# Edits to a minibinder against phosphoribosyltransferase

The target was a phosphoribosyltransferase.

Target sequence: MKIRNYSWNDFDAAVMASQRPEGKSLYGLPRGGLIFAVALSHKYNLPLIDYPDSHTILIDDIADKGKNIYKARQQFGLLTAVVLVKRHSCRASNILFIEEVKTEDWIVFPWENKEKAQEDYRQYISRK

Starting minibinder, the first template: SEMLDRALRKAIAAHGRALRRLREAPPERHAGIARYGIAELQAHRDHVYLIADDVPGIDQAQVRYVLSEINGRIAHLQRLLAAAERQ

Co-folded model of the target and the binder:
């Protein structure tokens, strides 16, 4: 397992490759999903909302096991999710993605604090 | 595992609700009802996957049994959805 730095160029390419979410509004899962949700909102002229309804698309940065998406669905309903990165090992249903990855590499997104992310990685490795 | 038993009971109930709605609704509503039932069953299946990933020493035979039961019900509603879309 190694660190993969997901760059702003990777993010721009992902937004360029995206398709319009099939819904009327977007809800970004805090915090990492918010930046992708903002980008999709601007690109497709879809409102960002605080309280999802049945026409809302959930937006997140990564689906590892889908736990955060599952929790959002328990609260807000059986909504489709769109993520930048979905792990192949993620078995959760109804998740659209820009990129599916087969690795378990530690992904650091460009909006994250690099020093904090390095420390989080070191702590994760040390517990193994 | 009691968690796996509860997840299965919820999936069985969701499947039954979908079937009752299909019996009571006019044919033009059937595709929507089947789609919603499939989504509900998939959410219960997602829960089983999370239990299997998070609980150390979980009974793998029980996991396989519960997944088989949920997947069979999804397949059943998928056949009903296909039938509704041919109308």
């Amino acid at each position: 397992m190694k660190i993969r730095n997901y760059s702003w160029n990777d993010f721009d390419a992902a937004v360029m490759a995206s398709q319009r979410p099939e819904g009327k509004s977007l809800y970004g899962l805090p915090r990492g999903g918010l930046i992708f949700a903002v980008a999709l909102s601007h690109k497709y002229n879809l409102p960002l909302i605080d309280y999802p309804d049945s026409h809302t698309i959930l937006i997140d940065d990564i689906a590892d096991k889908g736990k955060n998406i599952y929790k959002a669905r328990q609260q807000f309903g059986l909504l489709t999710a769109v993520v930048l990165v979905k792990r192949h090992s993620c078995r959760a249903s109804n998740i659209l993605f820009i990129e599916e990855v087969k690795t378990e590499d530690w992904i650091v997104f460009p909006w994250e604090n690099k020093e904090k992310a390095q420390e989080d990685y070191r702590q994760y490795i040390s517990r193994k | 595992s009691e968690m796996l038993d509860r997840a299965l009971r919820k999936a069985i109930a969701a499947h039954g609700r979908a079937l009752r709605r299909l019996r009571e609704a006019p044919p033009e509503r059937h595709a929507g009802i089947a789609r919603y039932g499939i989504a509900e069953l998939q959410a219960h299946r997602d829960h089983v996957y999370l239990i299997a990933d998070d609980v150390p020493g979980i009974d793998q035979a029980q996991v396989r049994y519960v997944l088989s039961e949920i997947n069979g019900r999804i397949a059943h509603l998928q056949r009903l959805l296909a039938a509704a879309e041919r109308q």

All structures and outcomes here were computed rather than measured, and real binding may differ.

1. The first mutant, H47W, replaced a histidine on the binder's second helix that lay against the target's Tyr70. The edit was predicted to weaken binding severely, and the template was kept. The mutant could not be placed reliably on the target, so there were no new contacts to read. Possibly the indole was too large for the space beside Tyr70.

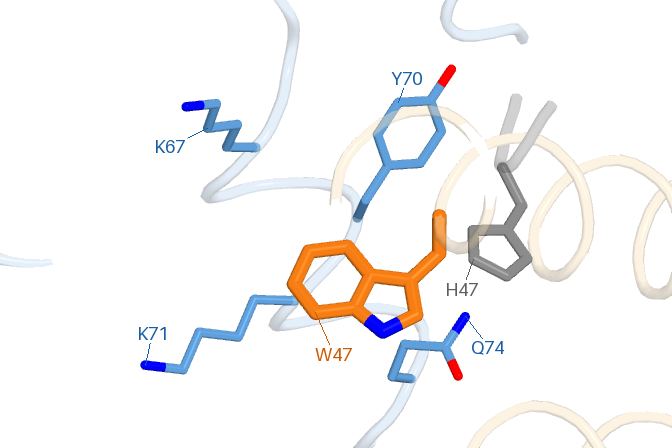
H47W, with the old side chain in gray, the new one in orange and target residues Lys67, Tyr70, Lys71 and Gln74 in blue. Throughout, dashed lines are the polar contacts of just the one model drawn; the text goes by what most predictions agree on, which may be fewer bonds.

2. D46L removed a binder aspartate that formed a salt bridge with the target's Arg73, rested on loop residues Ala92 and Ser93, and hydrogen-bonded to the serine's backbone and side chain. Predicted affinity hardly moved, and Asp46 stayed. Leucine lay against the target's Tyr70, Arg91 and Ala92, while binder Gln42 gained a hydrogen bond to Ser93 and binder Asp53 lost its salt bridge to Arg91. The new packing and hydrogen bond may have roughly offset the losses.

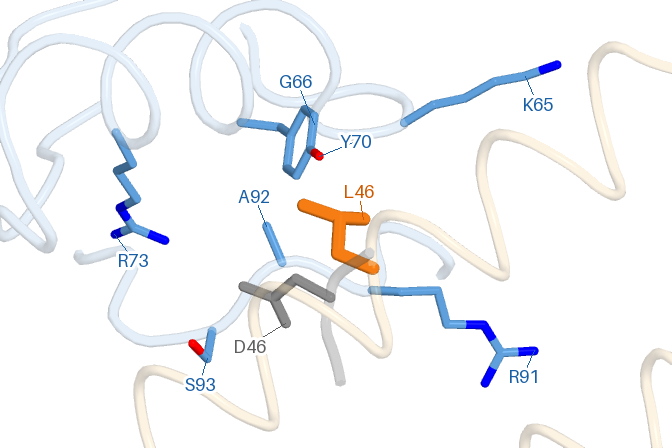
D46L among target residues including Tyr70, Arg73, Arg91, Ala92 and Ser93.

3. D46N turned the same aspartate, partner of the target's Arg73 and Ser93, into its neutral amide. This mutant ranked far lower than the template and was dropped. No trustworthy bound arrangement emerged. Asparagine may have given up the charge pairing without offering leucine's nonpolar surface in return.

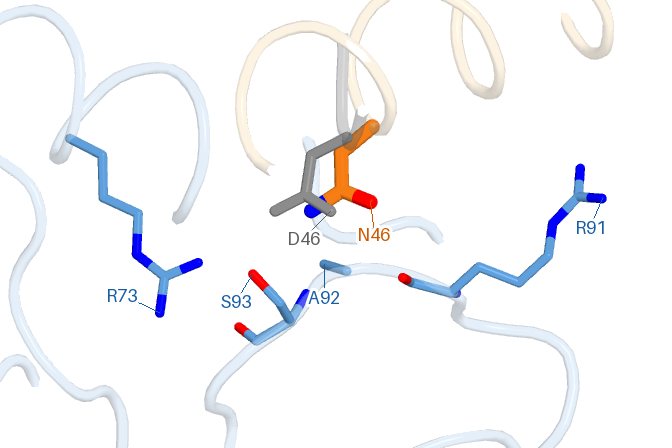
D46N with the target's Arg73, Arg91, Ala92 and Ser93.

4. A39K lengthened a second-helix alanine that only grazed the target's Leu78. The edit was expected to enhance affinity, and the mutant became the template. Lys39 now rested against Leu78. With no salt bridge appearing, the benefit probably came from lysine's methylene chain, which can reach a nonpolar neighbor that a methyl group hardly meets.

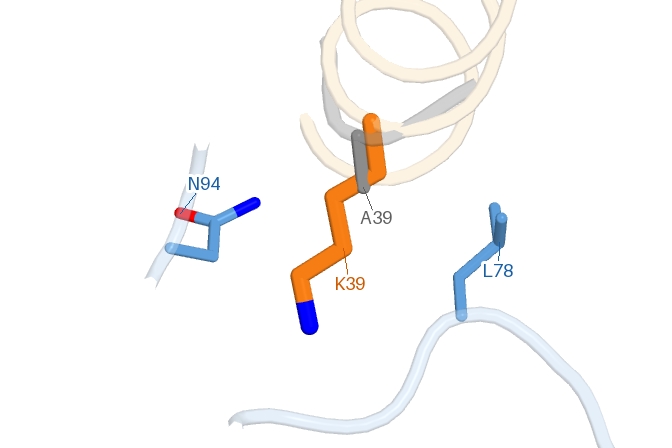
A39K beside the target's Leu78 and Asn94.

5. Q42R changed a binder glutamine that, in this template, lay against the target's Ser93 and hydrogen-bonded to its Asn94. Predicted affinity decreased, so Gln42 was retained. Arginine still touched Ser93 but made no bond to Asn94. An amide can both donate and accept hydrogen bonds, and the longer, donor-only arginine was probably a poorer match for this loop.

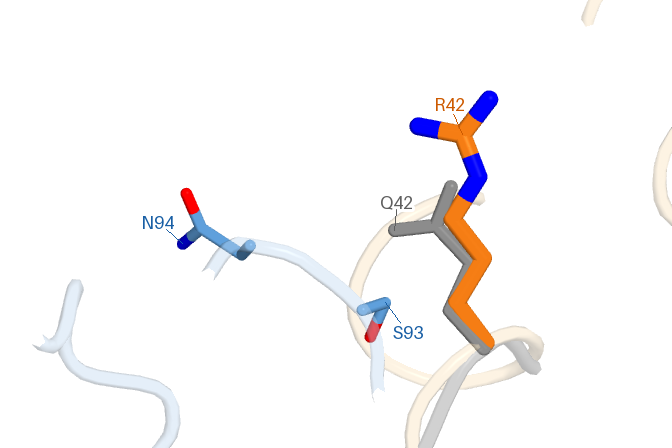
Q42R with target residues Ser93 and Asn94.

6. L50M exchanged a binder leucine that sat against the target's Lys65, Lys67 and Tyr70. The edit was predicted to diminish binding and was not kept. Methionine held on to Lys67 and Tyr70 but lost Lys65. Both side chains are hydrophobic, which suggests that leucine's branched shape covered this patch better than a flexible, unbranched chain.

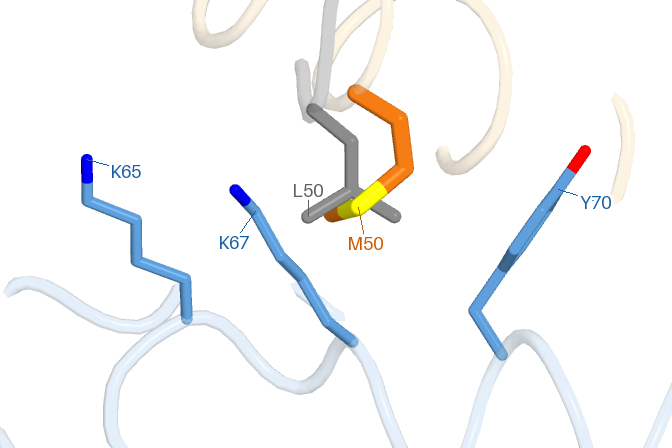
L50M and the target's Lys65, Lys67 and Tyr70.

7. Q42H put an imidazole in place of the binder amide that met the target's Ser93 and Asn94. The mutant ranked lower, leaving the template as it was. Like arginine, histidine preserved the Ser93 contact and lost the hydrogen bond to Asn94. Its ring can form such bonds, but perhaps lacked glutamine's reach and freedom to aim them.

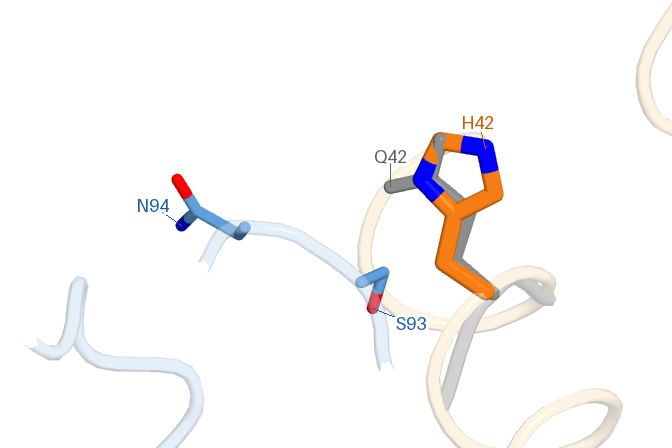
Q42H next to the target's Ser93 and Asn94.

8. H47G removed the binder side chain that, in this template, both leaned on the target's Tyr70 and hydrogen-bonded to it. The edit was predicted to strengthen binding and joined A39K in the template. Gly47 scarcely met Tyr70, but binder Asp46 now packed against that tyrosine. Taken with the tryptophan result, this suggests that room around Tyr70 was worth more than the histidine's contacts, even though glycine usually costs a helix some stability.

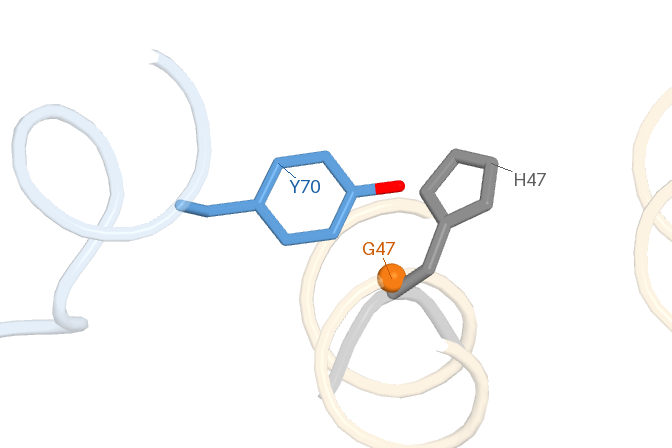
H47G with the target's Tyr70.

9. A43M enlarged a binder alanine, one helical turn from Gly47, that made only glancing contact with the target's Tyr70, Leu78 and Ser93. Predicted affinity was essentially unchanged, and the edit was set aside. Methionine reached Tyr70, Arg73 and Leu78 on the target. The cost of ordering a flexible side chain may have cancelled the added packing.

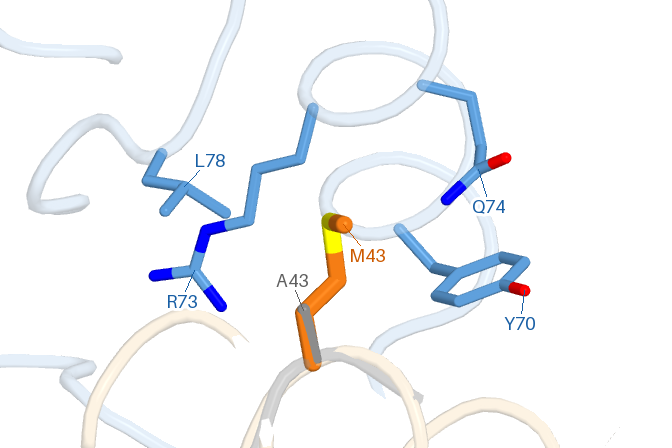
A43M among target residues Tyr70, Arg73, Gln74 and Leu78.

10. A43F placed an aromatic ring at the same site, where alanine had just brushed the target's Tyr70, Leu78 and Ser93. The edit was predicted to boost binding greatly, and this mutant became the template. Phe43 settled against the target's Tyr70, Arg73, Gln74 and Leu78. Binder Lys39 also regained packing on Leu78, which had lapsed in the preceding template, and hydrogen-bonded to its backbone. A rigid, flat ring probably filled the space between the target's helix and loop better than methionine, which had not engaged Gln74.

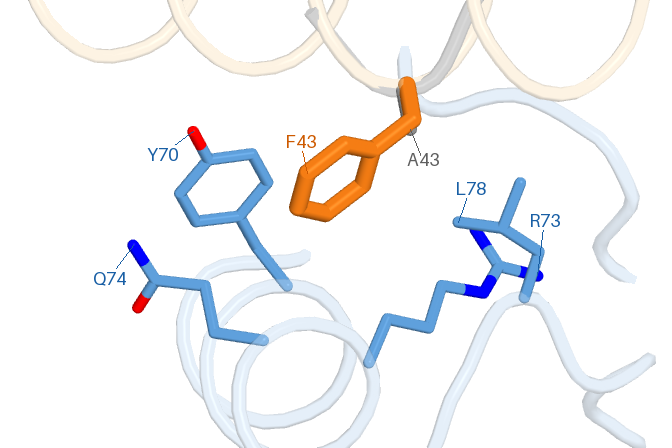
A43F with the target's Tyr70, Arg73, Gln74 and Leu78.

11. K39L replaced the binder lysine that lay along the target's Leu78 and bonded to its backbone. The mutant ranked about level with the template, which kept Lys39. Leucine only skimmed the target's Leu78 and Asn94. The contacts do not explain why losing both packing and a hydrogen bond cost so little.

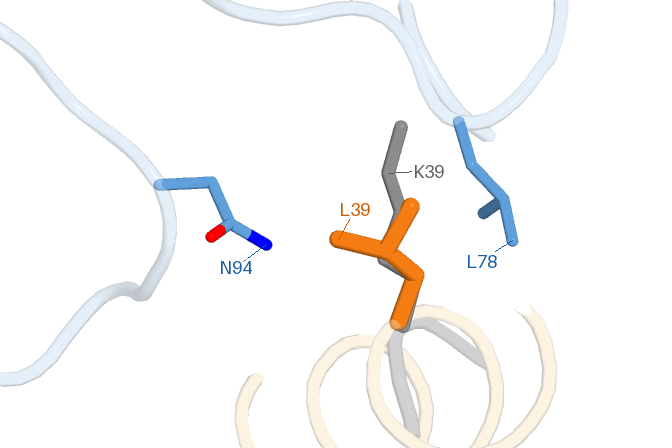
K39L near target residues Leu78 and Asn94.

12. F43H swapped the binder ring lying against the target's Tyr70, Arg73, Gln74 and Leu78 for a smaller, polar one. Affinity was expected to stay much the same, and Phe43 remained. Histidine touched the same residues, although binder Lys39 lost its hydrogen bond to the Leu78 backbone. A flat ring thus seemed to matter more here than strong hydrophobicity.

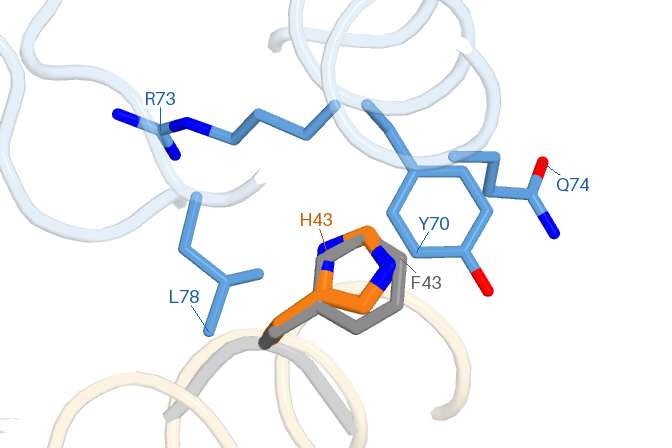
F43H and target residues Tyr70, Arg73, Gln74 and Leu78.

13. G32A added a methyl group earlier in the binder's second helix, at a glycine with no persistent target contact. Predicted binding was about the same, and the edit was not carried forward. Alanine likewise stayed clear of the target, so the position was probably too remote for a small change to register.

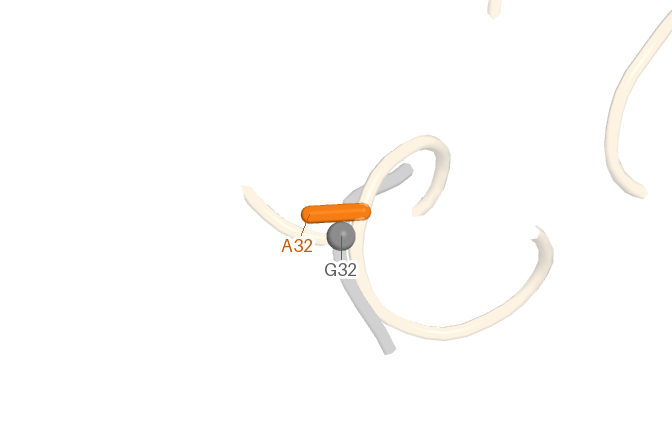
G32A, with no target residue near enough to be drawn.

14. D46N was made again, now alongside Lys39, Phe43 and Gly47. Here the binder's aspartate touched the target's Tyr70, Ala92 and Ser93, paired with its Arg73 and hydrogen-bonded to Ser93. The edit was expected to reduce affinity and was discarded. Asparagine kept only the packing against Tyr70 and Ala92, and binder Lys39 lost its hold on the target's Leu78. The carboxylate probably tied the Arg73 helix and Ser93 loop to the binder in a way the amide could neither copy nor compensate for.

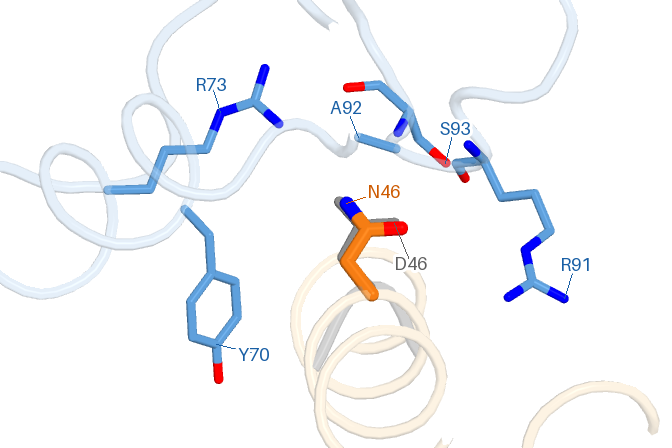
D46N with target residues Tyr70, Arg73, Arg91, Ala92 and Ser93.

15. Q42T shortened the binder side chain that rested on the target's Ser93 and bonded to its Asn94. Predicted affinity decreased, and the template stood. Threonine made only faint contact with Ser93 and none with Asn94, presumably for lack of reach. Arginine and histidine had lost the same hydrogen bond, making it the likely common cause.

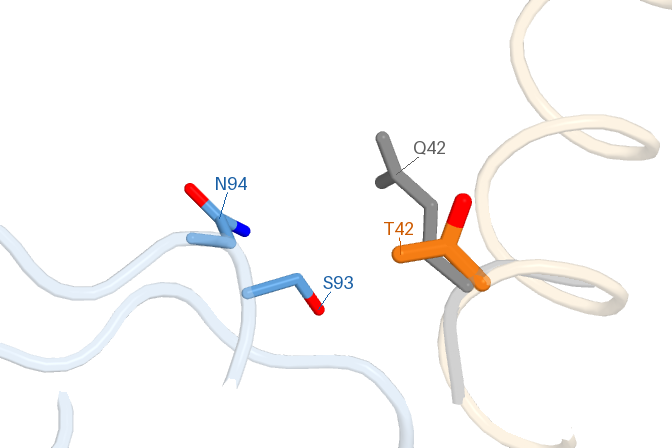
Q42T beside target residues Ser93 and Asn94.

16. D54G removed a binder carboxylate that formed salt bridges with the target's Lys65 and Lys67. The mutant ranked about the same, and Asp54 was left in place. Glycine made no lasting contact with the target. Salt bridges to mobile lysines often yield little once the cost of shedding water is paid, which may have been the case here.

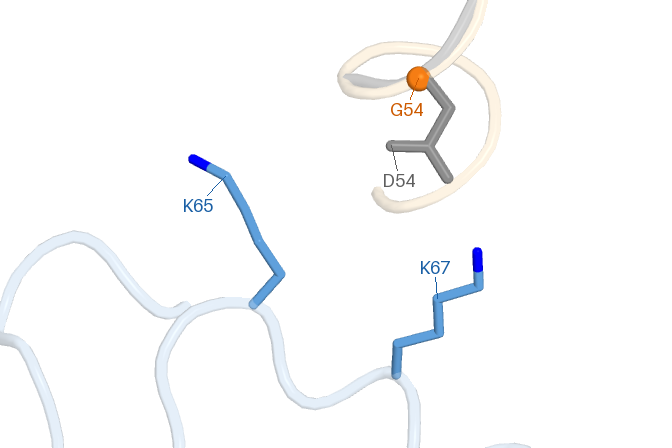
D54G with the target's Lys65 and Lys67.

17. Y49F took the hydroxyl off a binder tyrosine that lay against the target's Arg91. There was no appreciable change in predicted affinity, so Tyr49 stayed. Phenylalanine also packed against Arg91, suggesting that the ring supplied the contact and the hydroxyl added little.

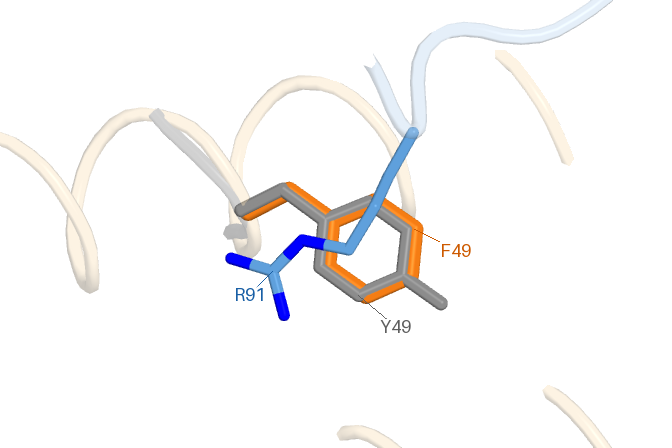
Y49F next to the target's Arg91.

18. L50K put a charged side chain where the binder's leucine met the target's Lys65, Lys67 and Tyr70. The edit was predicted to weaken binding sharply and was rejected. Lys50 touched only Tyr70. Leucine could lie along the hydrocarbon stems of the target's lysines, whereas another lysine was probably repelled by their charges.

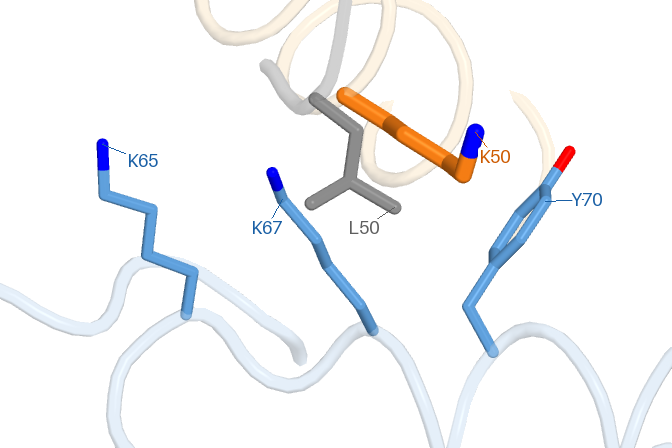
L50K among the target's Lys65, Lys67 and Tyr70.

The best design overall was mutant 10, carrying A39K+A43F+H47G. It ranked far higher than the starting minibinder, and its interface was predicted with confidence.

Final sequence: SEMLDRALRKAIAAHGRALRRLREAPPERHAGIARYGIKELQFHRDGVYLIADDVPGIDQAQVRYVLSEINGRIAHLQRLLAAAERQ

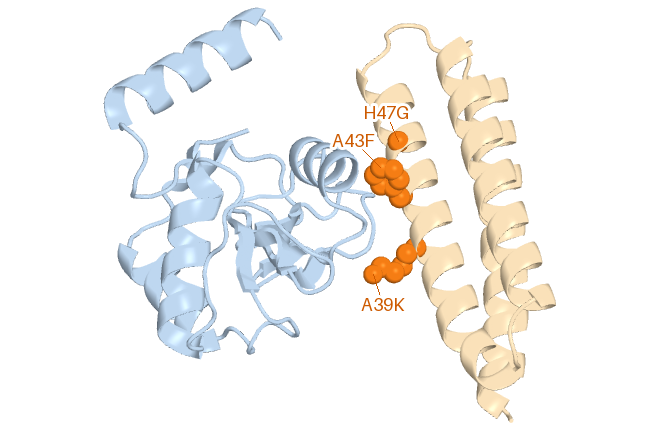
The final complex, with the target in pale blue, the binder in pale orange and side chains that differ from the start as orange spheres.

Against this target, the predictions favored a helical face with a flat ring at binder position 43, phenylalanine or histidine, lying on the target's Tyr70, Arg73, Gln74 and Leu78. They also favored glycine at 47 beside the target's Tyr70, leucine at 50 against its Lys65 and Lys67, and glutamine at 42 to reach its Asn94. Aspartate at 46 suited the target's Arg73 and Ser93, although leucine did about as well in the starting design. Lysine at 39 improved predicted binding early on, but leucine matched it once Phe43 was present.

Binder Tyr49 could spare its hydroxyl and Asp54 its side chain. Binder Tyr36 and Glu40 touched the target's Leu78, and binder Asp53 paired with its Arg91, but none was edited, so their worth is unknown. The predictions argued most strongly against tryptophan at 47, lysine at 50 and asparagine at 46, and also against methionine at 50 and arginine, histidine or threonine at 42.